# Nanobody mutations at the interface with a Shewanella DUF3081 protein

## The starting interface

The starting design was a nanobody (VHH) modelled against a DUF3081 domain-containing protein from Shewanella colwelliana. All structures and effects described here were computed, with predicted complexes assessed at the interface; none was measured. Residues are numbered sequentially along each chain, without an antibody numbering scheme.

Target sequence: METQIKFTKALLAYSRVTHCGEKTARGYQFNDVEVWADFDGYTCYMQSGGVTLTLLFHGKFLLEYDSRDKLKRFIRQLDKLAH

Starting nanobody: EVQLLESGGGLVQAGDSLRLSCAASGRTYLTLVMGWFRQAPGKEREFVAAIMTVLRGTYYADSVKGRFTISRDNAKNTVYLQMNSLKPEDTAIYYCAAGTATDEEEWVYRSAYSYWGQGTQVTVSS

Co-folded model of the target and the binder:
């Protein structure tokens, strides 16, 4: 399941939220996906429905989730946003 | 989908500075890297510089390092190329390009870019 997340797809989804979304206290929100970055811009975060994706240097990422169903929904949202 | 429009070209003397702009329009969120290529008469199009549009990251051809600076203004969907200490060898048509490659080593290749501008002429007289 985690292997279906591609770094480029996640960045495209991030880009979509920052371009089409509304400003929040820490970043941007589009639909039910919020994105934000660390102060230096090297680490990016995407969060929706109890799932957090952290985009790190050199194409690495970290996922935090507590159920497969939540992760499935998150992956579908990434796919929609990256198109 | 994405349209790129270059501006800022012109005729200058050696040692002068010039700033190029590339305005992106359309579905600009489809791009993750924007860059500049140039083509001198009788030569192949060559890589100049690239910048990530979302994360930090820049890359420069060796021939322009220290003289050229690429930057972005995301509020305007615009990328800039500040060209200082210009030389006659910098004379070329400069093309803006945009794509989705996130690995710096790919940015030097034309195949990393799906969208291209029409180009702007830079002429540096000696």
């Amino acid at each position: 399941m985690e292997t279906q997340i591609k770094f480029t797809k996640a960045l495209l989804a991030y880009s979509r939220v920052t371009h089409c979304g509304e400003k929040t206290a820490r970043g941007y929100q589009f639909n039910d996906v919020e994105v934000w970055a660390d102060f230096d811009g090297y680490t990016c975060y995407m969060q929706s429905g109890g799932v957090t994706l952290t985009l790190l240097f050199h194409g690495k990422f970290l996922l935090e989730y507590d159920s497969r169903d939540k992760l499935k929904r998150f992956i579908r949202q990434l796919d929609k946003l990256a198109h | 989908e994405v349209q790129l429009l270059e501006s800022g070209g012109g005729l200058v003397q050696a040692g002068d500075s010039l700033r190029l702009s590339c305005a992106a329009s359309g579905r600009t969120y489809l791009t993750l890297v924007m860059g500049w290529f140039r083509q001198a008469p009788g030569k192949e199009r060559e890589f100049v510089a690239a910048i990530m549009t979302v994360l930090r990251g820049t890359y420069y051809a060796d021939s322009v390092k220290g003289r050229f600076t690429i930057s972005r203004d995301n509020a305007k969907n615009t990328v800039y190329l500040q060209m200082n200490s210009l030389k006659p060898e910098d004379t070329a048509i400069y093309y803006c390009a945009a794509g989705t490659a996130t690995d710096e080593e790919e940015w030097v290749y034309r195949s990393a870019y799906s969208y291209w501008g029409q180009g702007t002429q830079v002429t540096v007289s000696s």

CDR1 lay along a helical face of the target. Its Tyr29 rested against target Ser15, Arg16, His19 and Cys20, with a backbone hydrogen bond to Ser15, and its Leu32 met target Leu11 and Leu12. In CDR2, Val54 touched target Tyr14 and Ser15, Leu55 touched target Leu11 and Cys44, and Arg56 lay against target Tyr42. Thr102 of CDR3 contacted target Phe7 and Leu11. Binder Arg27 hydrogen-bonded to the backbone of target His83, and framework Asn77 to target His19.

Mutated positions below are always the binder's, and each variant was built on and compared with the running best.

## CDR2 between the target's helix and strands

Mutating Leu55 to Phe was predicted to improve recognition of the target. The ring kept the contacts with target Leu11 and Cys44 and also reached target Phe7, Tyr42, Thr43, Leu55, Leu56 and Phe57. A larger, aromatic side chain apparently filled this mostly hydrophobic pocket more completely. The variant became the running best.

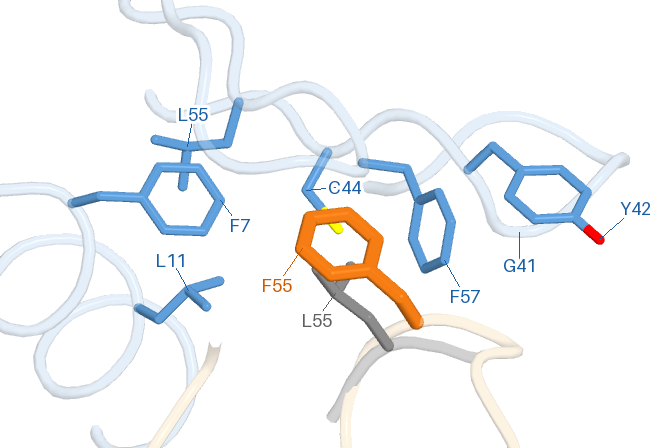
Leu55 to Phe among target Phe7, Leu11, Tyr42, Cys44 and Phe57, with the old side chain gray, the new one orange and target residues blue. Each close-up shows one of several predicted models, with close polar atoms joined by dashes; the text counts only contacts that most of the models share.

One would expect the variant combining Val54 to Ile and Phe55 to Leu to bind about as tightly as the running best. Leucine retained only target Phe7, Thr43 and Cys44, whereas Ile54 added target Ser15 and binder Thr102 gained a hydrogen bond to target Thr8. These gains may have offset the emptier pocket. The running best was unchanged.

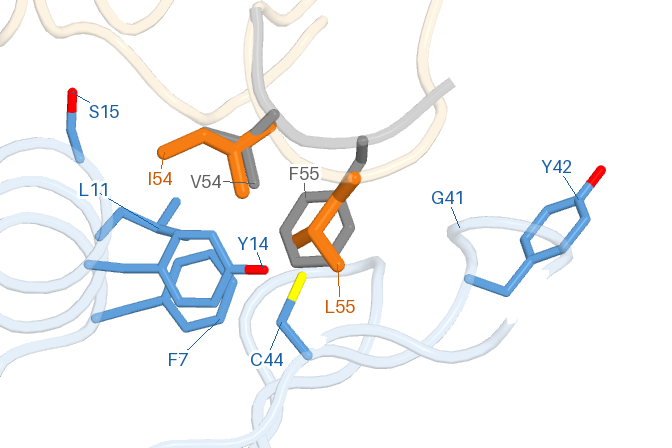
Val54 to Ile and Phe55 to Leu, with target Phe7, Leu11, Tyr14, Ser15 and Cys44.

Thr28 to Arg with Phe55 to Ile had an unfavorable predicted effect and was dropped. Position 28 only grazed target His19 with either side chain, but Ile55 was left with target Leu11 alone. The short, branched isoleucine probably could not reach as far into the pocket.

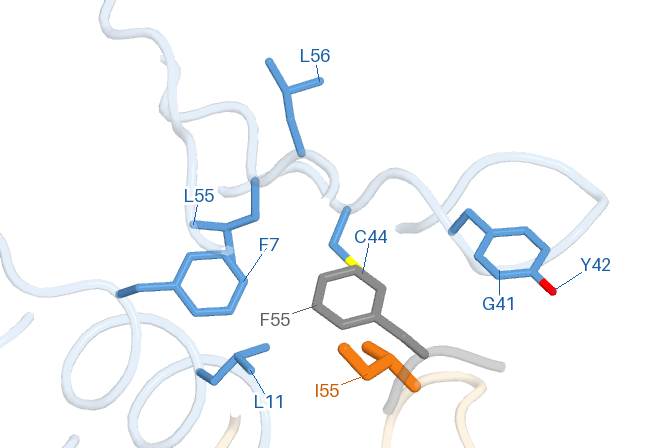
Phe55 to Ile, with target Phe7, Leu11, Tyr42, Cys44 and Leu56.

With Gly57 changed to Pro, modelled recognition continued essentially unaltered. Glycine had only brushed target Phe57, while proline rested on both that ring and target Tyr42. The added contact brought no evident benefit, and glycine was retained.

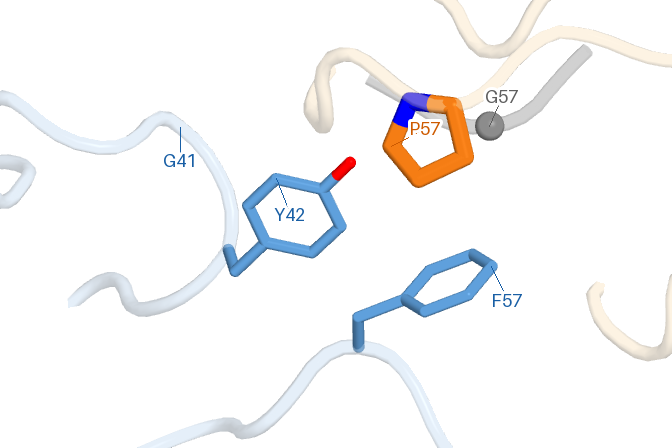
Gly57 to Pro beside target Gly41, Tyr42 and Phe57.

## CDR1 and CDR3 on the helical face

The variant carrying Leu32 to Arg and Thr102 to Ile was expected to bind far more weakly and was discarded. It could not be placed on the target with confidence, so its contacts were unknown. Leu32 had lain against target Leu11 and Leu12, and Thr102 against target Phe7. A charge beside the leucines was a plausible cause, although the mutations were not separated.

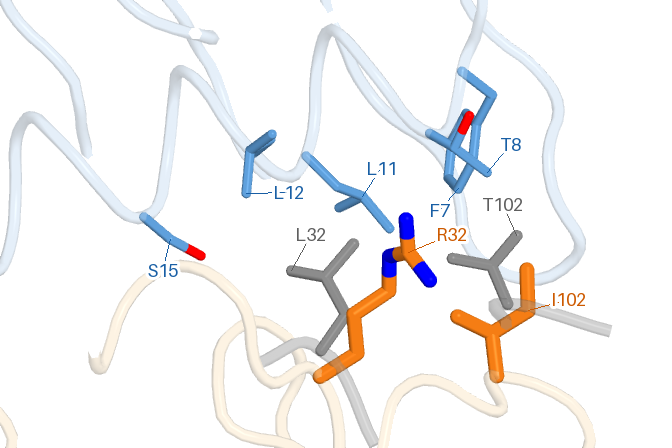
Leu32 to Arg and Thr102 to Ile near target Phe7, Thr8, Leu11 and Leu12.

Together, Tyr29 to Ser, Leu32 to Val and Thr102 to His were strongly unfavorable in the prediction, again yielding no reliable complex. The mutations shortened the side chains that had covered the target from Leu11 to Cys20 and put a polar ring where threonine had met target Phe7. Any of them could have contributed, and none was kept.

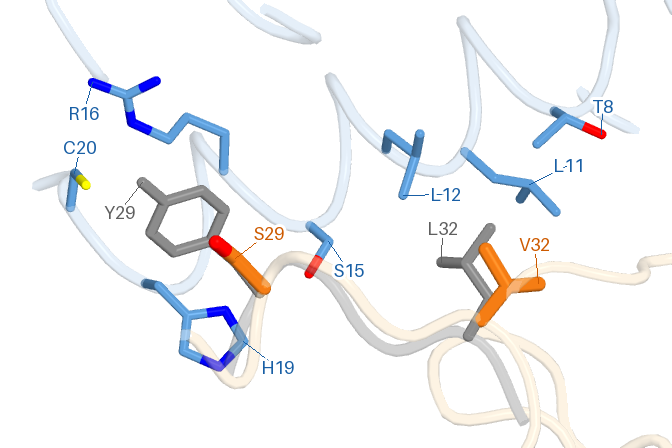
Tyr29 to Ser and Leu32 to Val, with target Leu11, Leu12, Ser15, Arg16, His19 and Cys20.

## The CDR2 pocket and its borders

When Tyr29 to Arg, Val54 to Pro and Phe55 to Tyr were combined, predicted recognition deteriorated. Arg29 lost target Cys20 and brought its positive charge near target Arg16, although it bonded to the backbone of target His83. Pro54 added target Cys44, and Tyr55 kept the pocket contacts while hydrogen-bonding to the backbone of target Leu55. In CDR3, Thr102 and Glu104 bonded to target Thr8 and His58, respectively. Charge repulsion or the cost of burying a hydroxyl may have outweighed these gains, and the variant was set aside.

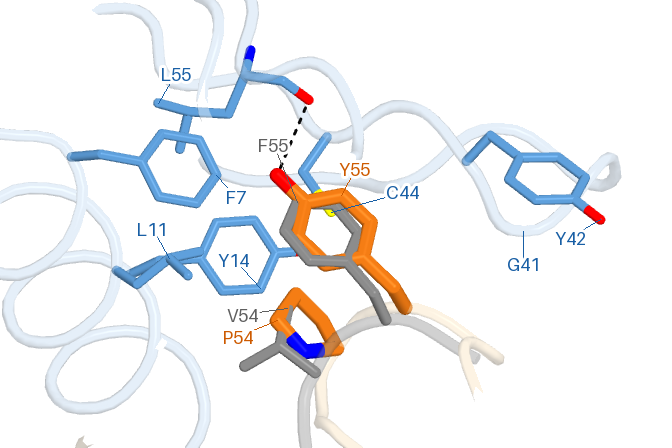
Val54 to Pro and Phe55 to Tyr, with target Leu11, Tyr14, Tyr42, Cys44 and Leu55.

One would expect Val54 to Ile with Arg56 to Pro to give tighter binding than the running best. Ile54 added target Ser15 to its contacts with Leu11 and Tyr14. Pro56 gave up arginine's packing and hydrogen bond with target Asp40 but stayed against Gly41 and Tyr42. Fuller packing at 54 and a stiffer loop could each have helped. Both mutations entered the running best.

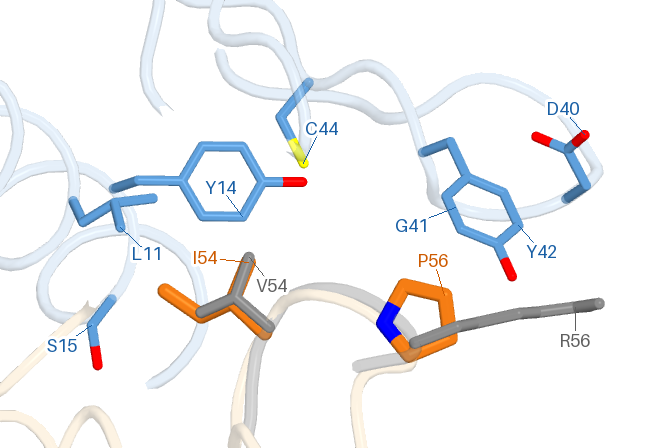
Val54 to Ile and Arg56 to Pro, with target Tyr14, Ser15, Asp40, Gly41 and Tyr42.

The computed effect of Tyr29 to His with Phe55 to Tyr was unfavorable, and neither was adopted. His29 gained a hydrogen bond to target Arg16 but lost Cys20. Tyr55 again bonded to the backbone of target Leu55, while losing its packing against that residue and target Leu56. The new polar interactions apparently did not repay the lost nonpolar contact.

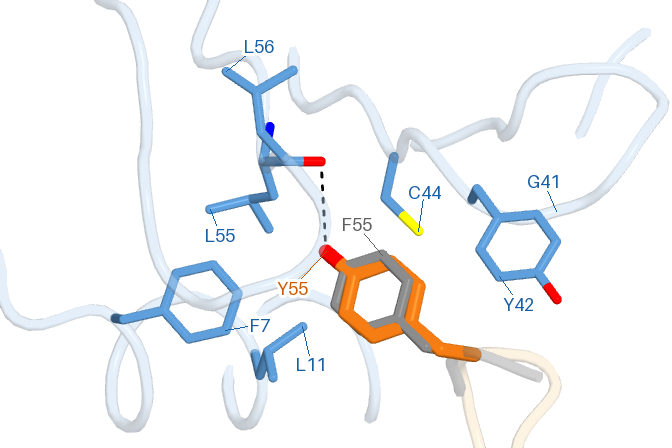
Phe55 to Tyr among target Phe7, Leu11, Tyr42, Leu55 and Leu56.

## CDR1 and the adjoining CDR2 contacts

On mutation of Tyr29 to Arg and Leu32 to Ala, modelled recognition fell sharply, and no dependable binding mode emerged. An earlier variant had still docked with Arg29, which pointed toward alanine being too small to cover target Leu11 and Leu12. The pair was rejected.

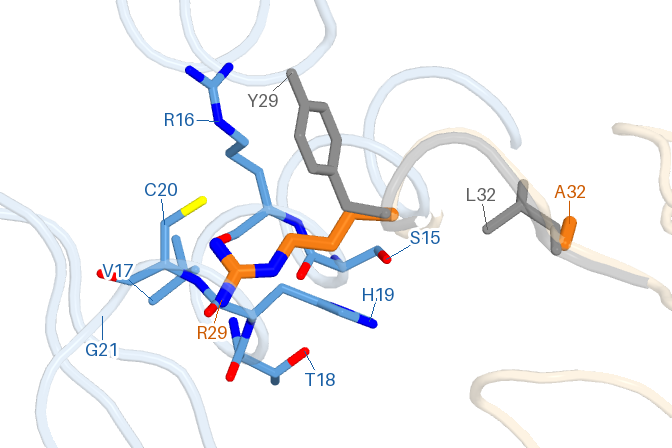
Tyr29 to Arg and Leu32 to Ala, overlaid on the earlier design's pose near target Ser15, Arg16, His19 and Cys20.

The variant with Tyr29 to Phe and Leu32 to Asp was expected to bind much more weakly and was also rejected. Its position on the target was unresolved. Phenylalanine preserved the ring that had lain along the helix, so the likelier cause was a carboxylate facing the target's leucines, which offered nothing to replace its bound water.

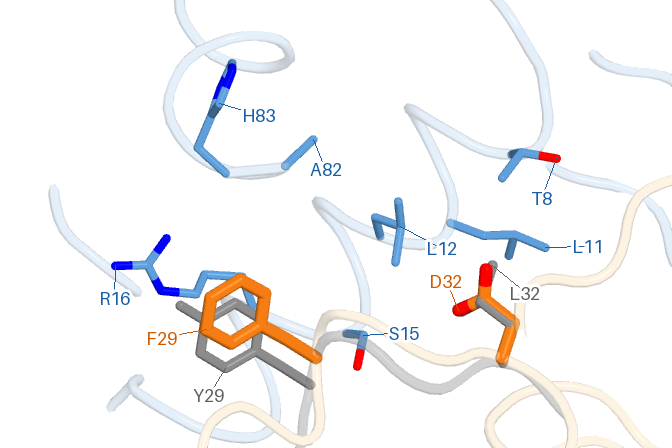
Tyr29 to Phe and Leu32 to Asp, overlaid on the earlier design's pose near target Leu11, Leu12, Ser15 and Arg16.

Tyr29 to His paired with Leu32 to Gly was predicted to be highly unfavorable, gave no credible complex and was not kept. His29 had previously been compatible with docking. Glycine was therefore more suspect, since it removed the side chain facing target Leu11 and Leu12 and could have loosened the loop.

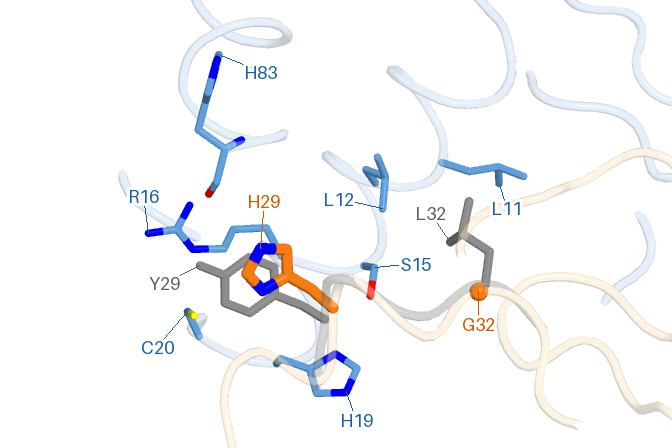
Tyr29 to His and Leu32 to Gly, overlaid on the earlier design's pose near target Leu11, Leu12, His19 and Cys20.

With Leu30 changed to Val and Phe55 to Leu, predicted recognition deteriorated greatly. Position 30, already marginal, stopped grazing target Ala82, and the smaller side chain at 55 held only target Phe7, Leu11 and Cys44. Binder Arg27 also lost its bond to target His83, and Tyr29 lost target Cys20. Because Phe55 to Leu had been tolerated in an earlier combination, the pocket alone did not explain the size of the drop. The running best stood.

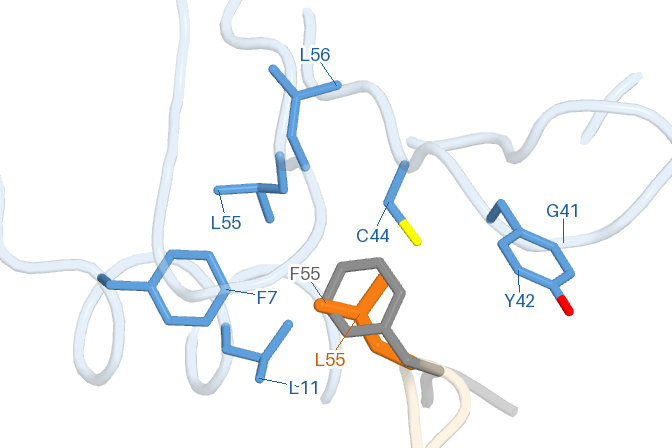
Phe55 to Leu, with target Phe7, Leu11, Tyr42, Cys44 and Leu56.

One would expect the variant bearing Tyr29 to Trp, Leu32 to Tyr and Phe55 to Tyr to bind far more weakly. No trustworthy arrangement was obtained, and it was discarded. Tyr55 had docked before, so the bulkier CDR1 rings may have fitted poorly against the target helix, particularly where Leu32 had met target Leu11 and Leu12.

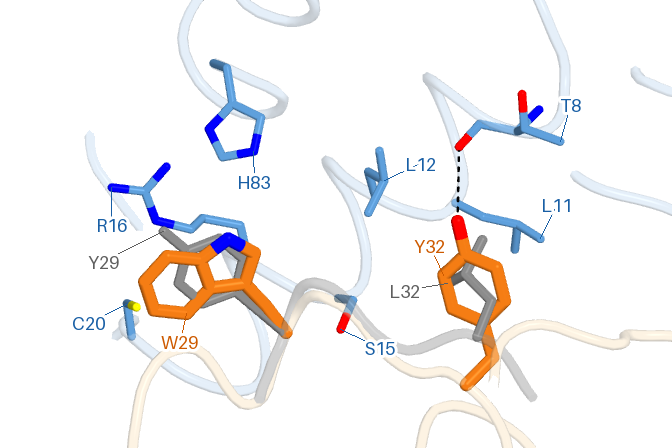
Tyr29 to Trp and Leu32 to Tyr near target Leu11, Leu12, Ser15, Arg16 and Cys20.

## The CDR2 turn and CDR3

Phe55 to Asn with Pro56 to Val had a strongly unfavorable computed effect and was abandoned. Val56 preserved the contacts with target Gly41 and Tyr42, but Asn55 merely skimmed target Gly41 and Cys44. The small polar amide left the hydrophobic pocket largely vacant, which probably accounted for much of the loss.

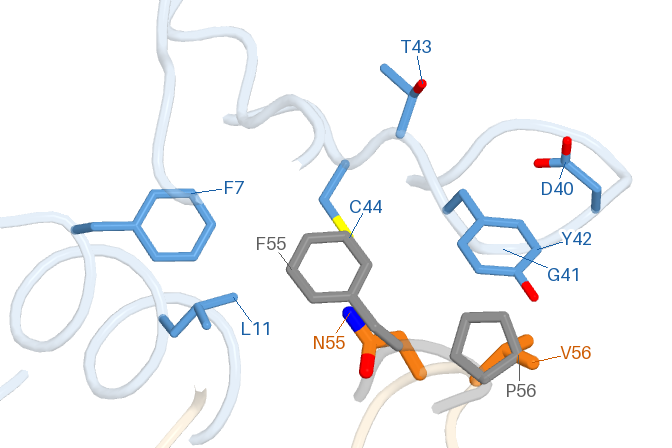
Phe55 to Asn and Pro56 to Val, with target Phe7, Leu11, Gly41, Tyr42 and Cys44.

After mutation of Glu106 to Arg, predicted recognition remained about the same. Neither side chain made a persistent contact with the target, consistent with the indifference to charge reversal. The running best did not change.

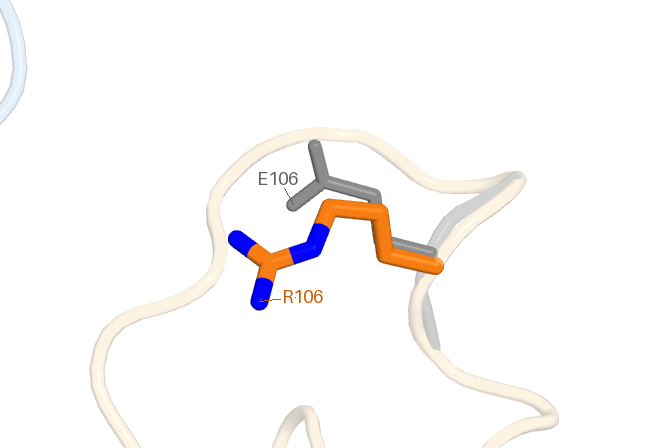
Glu106 to Arg, with no target residue near enough to be drawn.

The Pro56 to Ile variant was expected to bind more weakly than the running best. Isoleucine formed a backbone-to-backbone hydrogen bond with target Gly41 but lost Tyr42. Nearby, binder Ile54 lost target Ser15 while Phe55 gained target Thr43. This single mutation suggested that proline's ring helped seat the loop against the target tyrosine, and proline was retained.

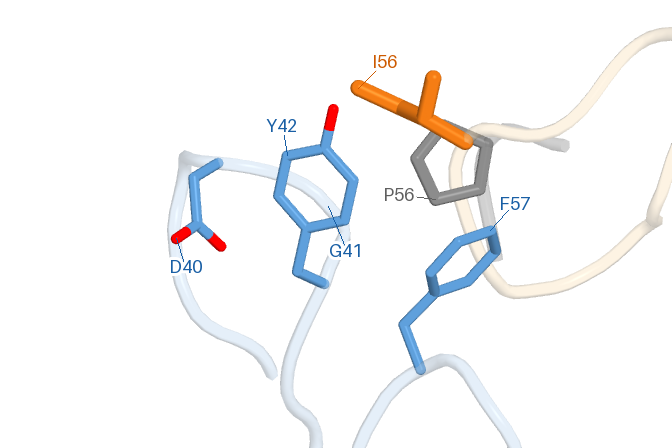
Pro56 to Ile beside target Asp40, Gly41, Tyr42 and Phe57.

The combination of Thr31 to Val, Thr100 to Gln and Glu106 to Arg was favorable in the prediction. The longer Gln100 packed against target Leu12, which threonine had only grazed. Val31 remained marginal at target Ser15, and Arg106 still had no lasting contact. The improvement came despite binder Arg27 losing its bond to target His83 and Tyr29 losing target Cys20. Gln100 offered the most visible explanation but was not tested alone. All three mutations were carried forward.

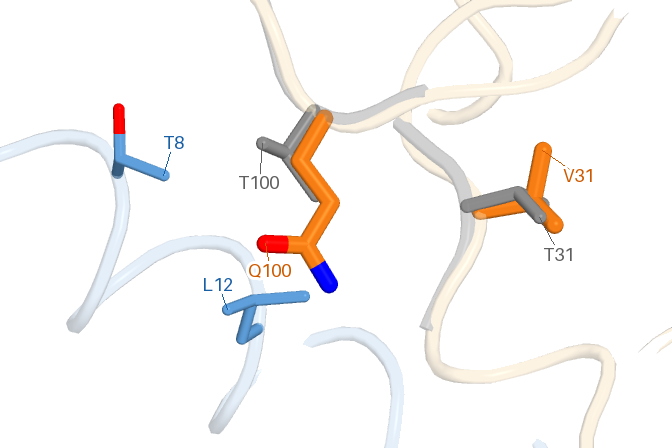
Thr31 to Val and Thr100 to Gln, with target Thr8 and Leu12.

## The resulting interface

This last variant was the best design overall, with a confidently modelled interface and far better predicted binding than the start. It carried Thr31 to Val, Val54 to Ile, Leu55 to Phe, Arg56 to Pro, Thr100 to Gln and Glu106 to Arg.

Final nanobody: EVQLLESGGGLVQAGDSLRLSCAASGRTYLVLVMGWFRQAPGKEREFVAAIMTIFPGTYYADSVKGRFTISRDNAKNTVYLQMNSLKPEDTAIYYCAAGQATDEERWVYRSAYSYWGQGTQVTVSS

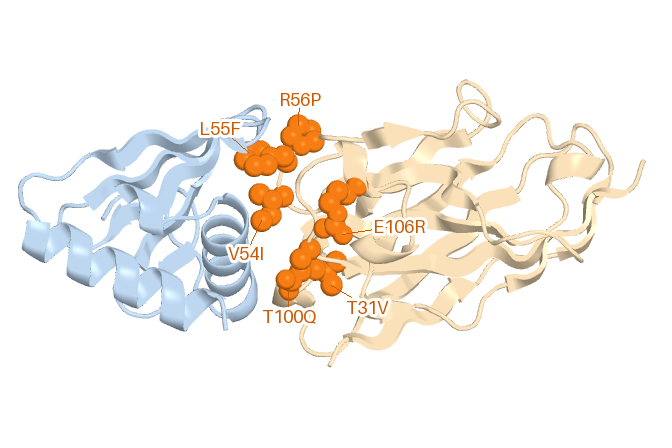
The whole final complex, with the target pale blue, the binder pale orange and side chains that differ from the start as orange spheres.

The predictions favored a mainly hydrophobic interface centered on binder positions 55 and 32. Position 55 was best served by phenylalanine, a nonpolar ring filling the pocket around target Phe7, Leu11, Tyr42 and Cys44. Beside it, the favored design had isoleucine at 54 against target Tyr14 and proline at 56 against target Tyr42. At 32, the predictions favored keeping leucine against target Leu11 and Leu12: every variant replacing it lost a reliable complex, although each also carried other mutations.

Along the helix, the preferred arrangement kept Tyr29 over target Ser15, Arg16 and His19, with Asn77 bonded to that histidine. CDR3 supplied Gln100 against target Leu12, and Thr102, which packed near target Phe7 and bonded to Thr8.

The predictions argued against smaller or polar side chains at 55, charge or a change of size at 32, and probably a positive charge facing target Arg16. Extra hydrogen bonds did not rescue variants that gave up nonpolar packing.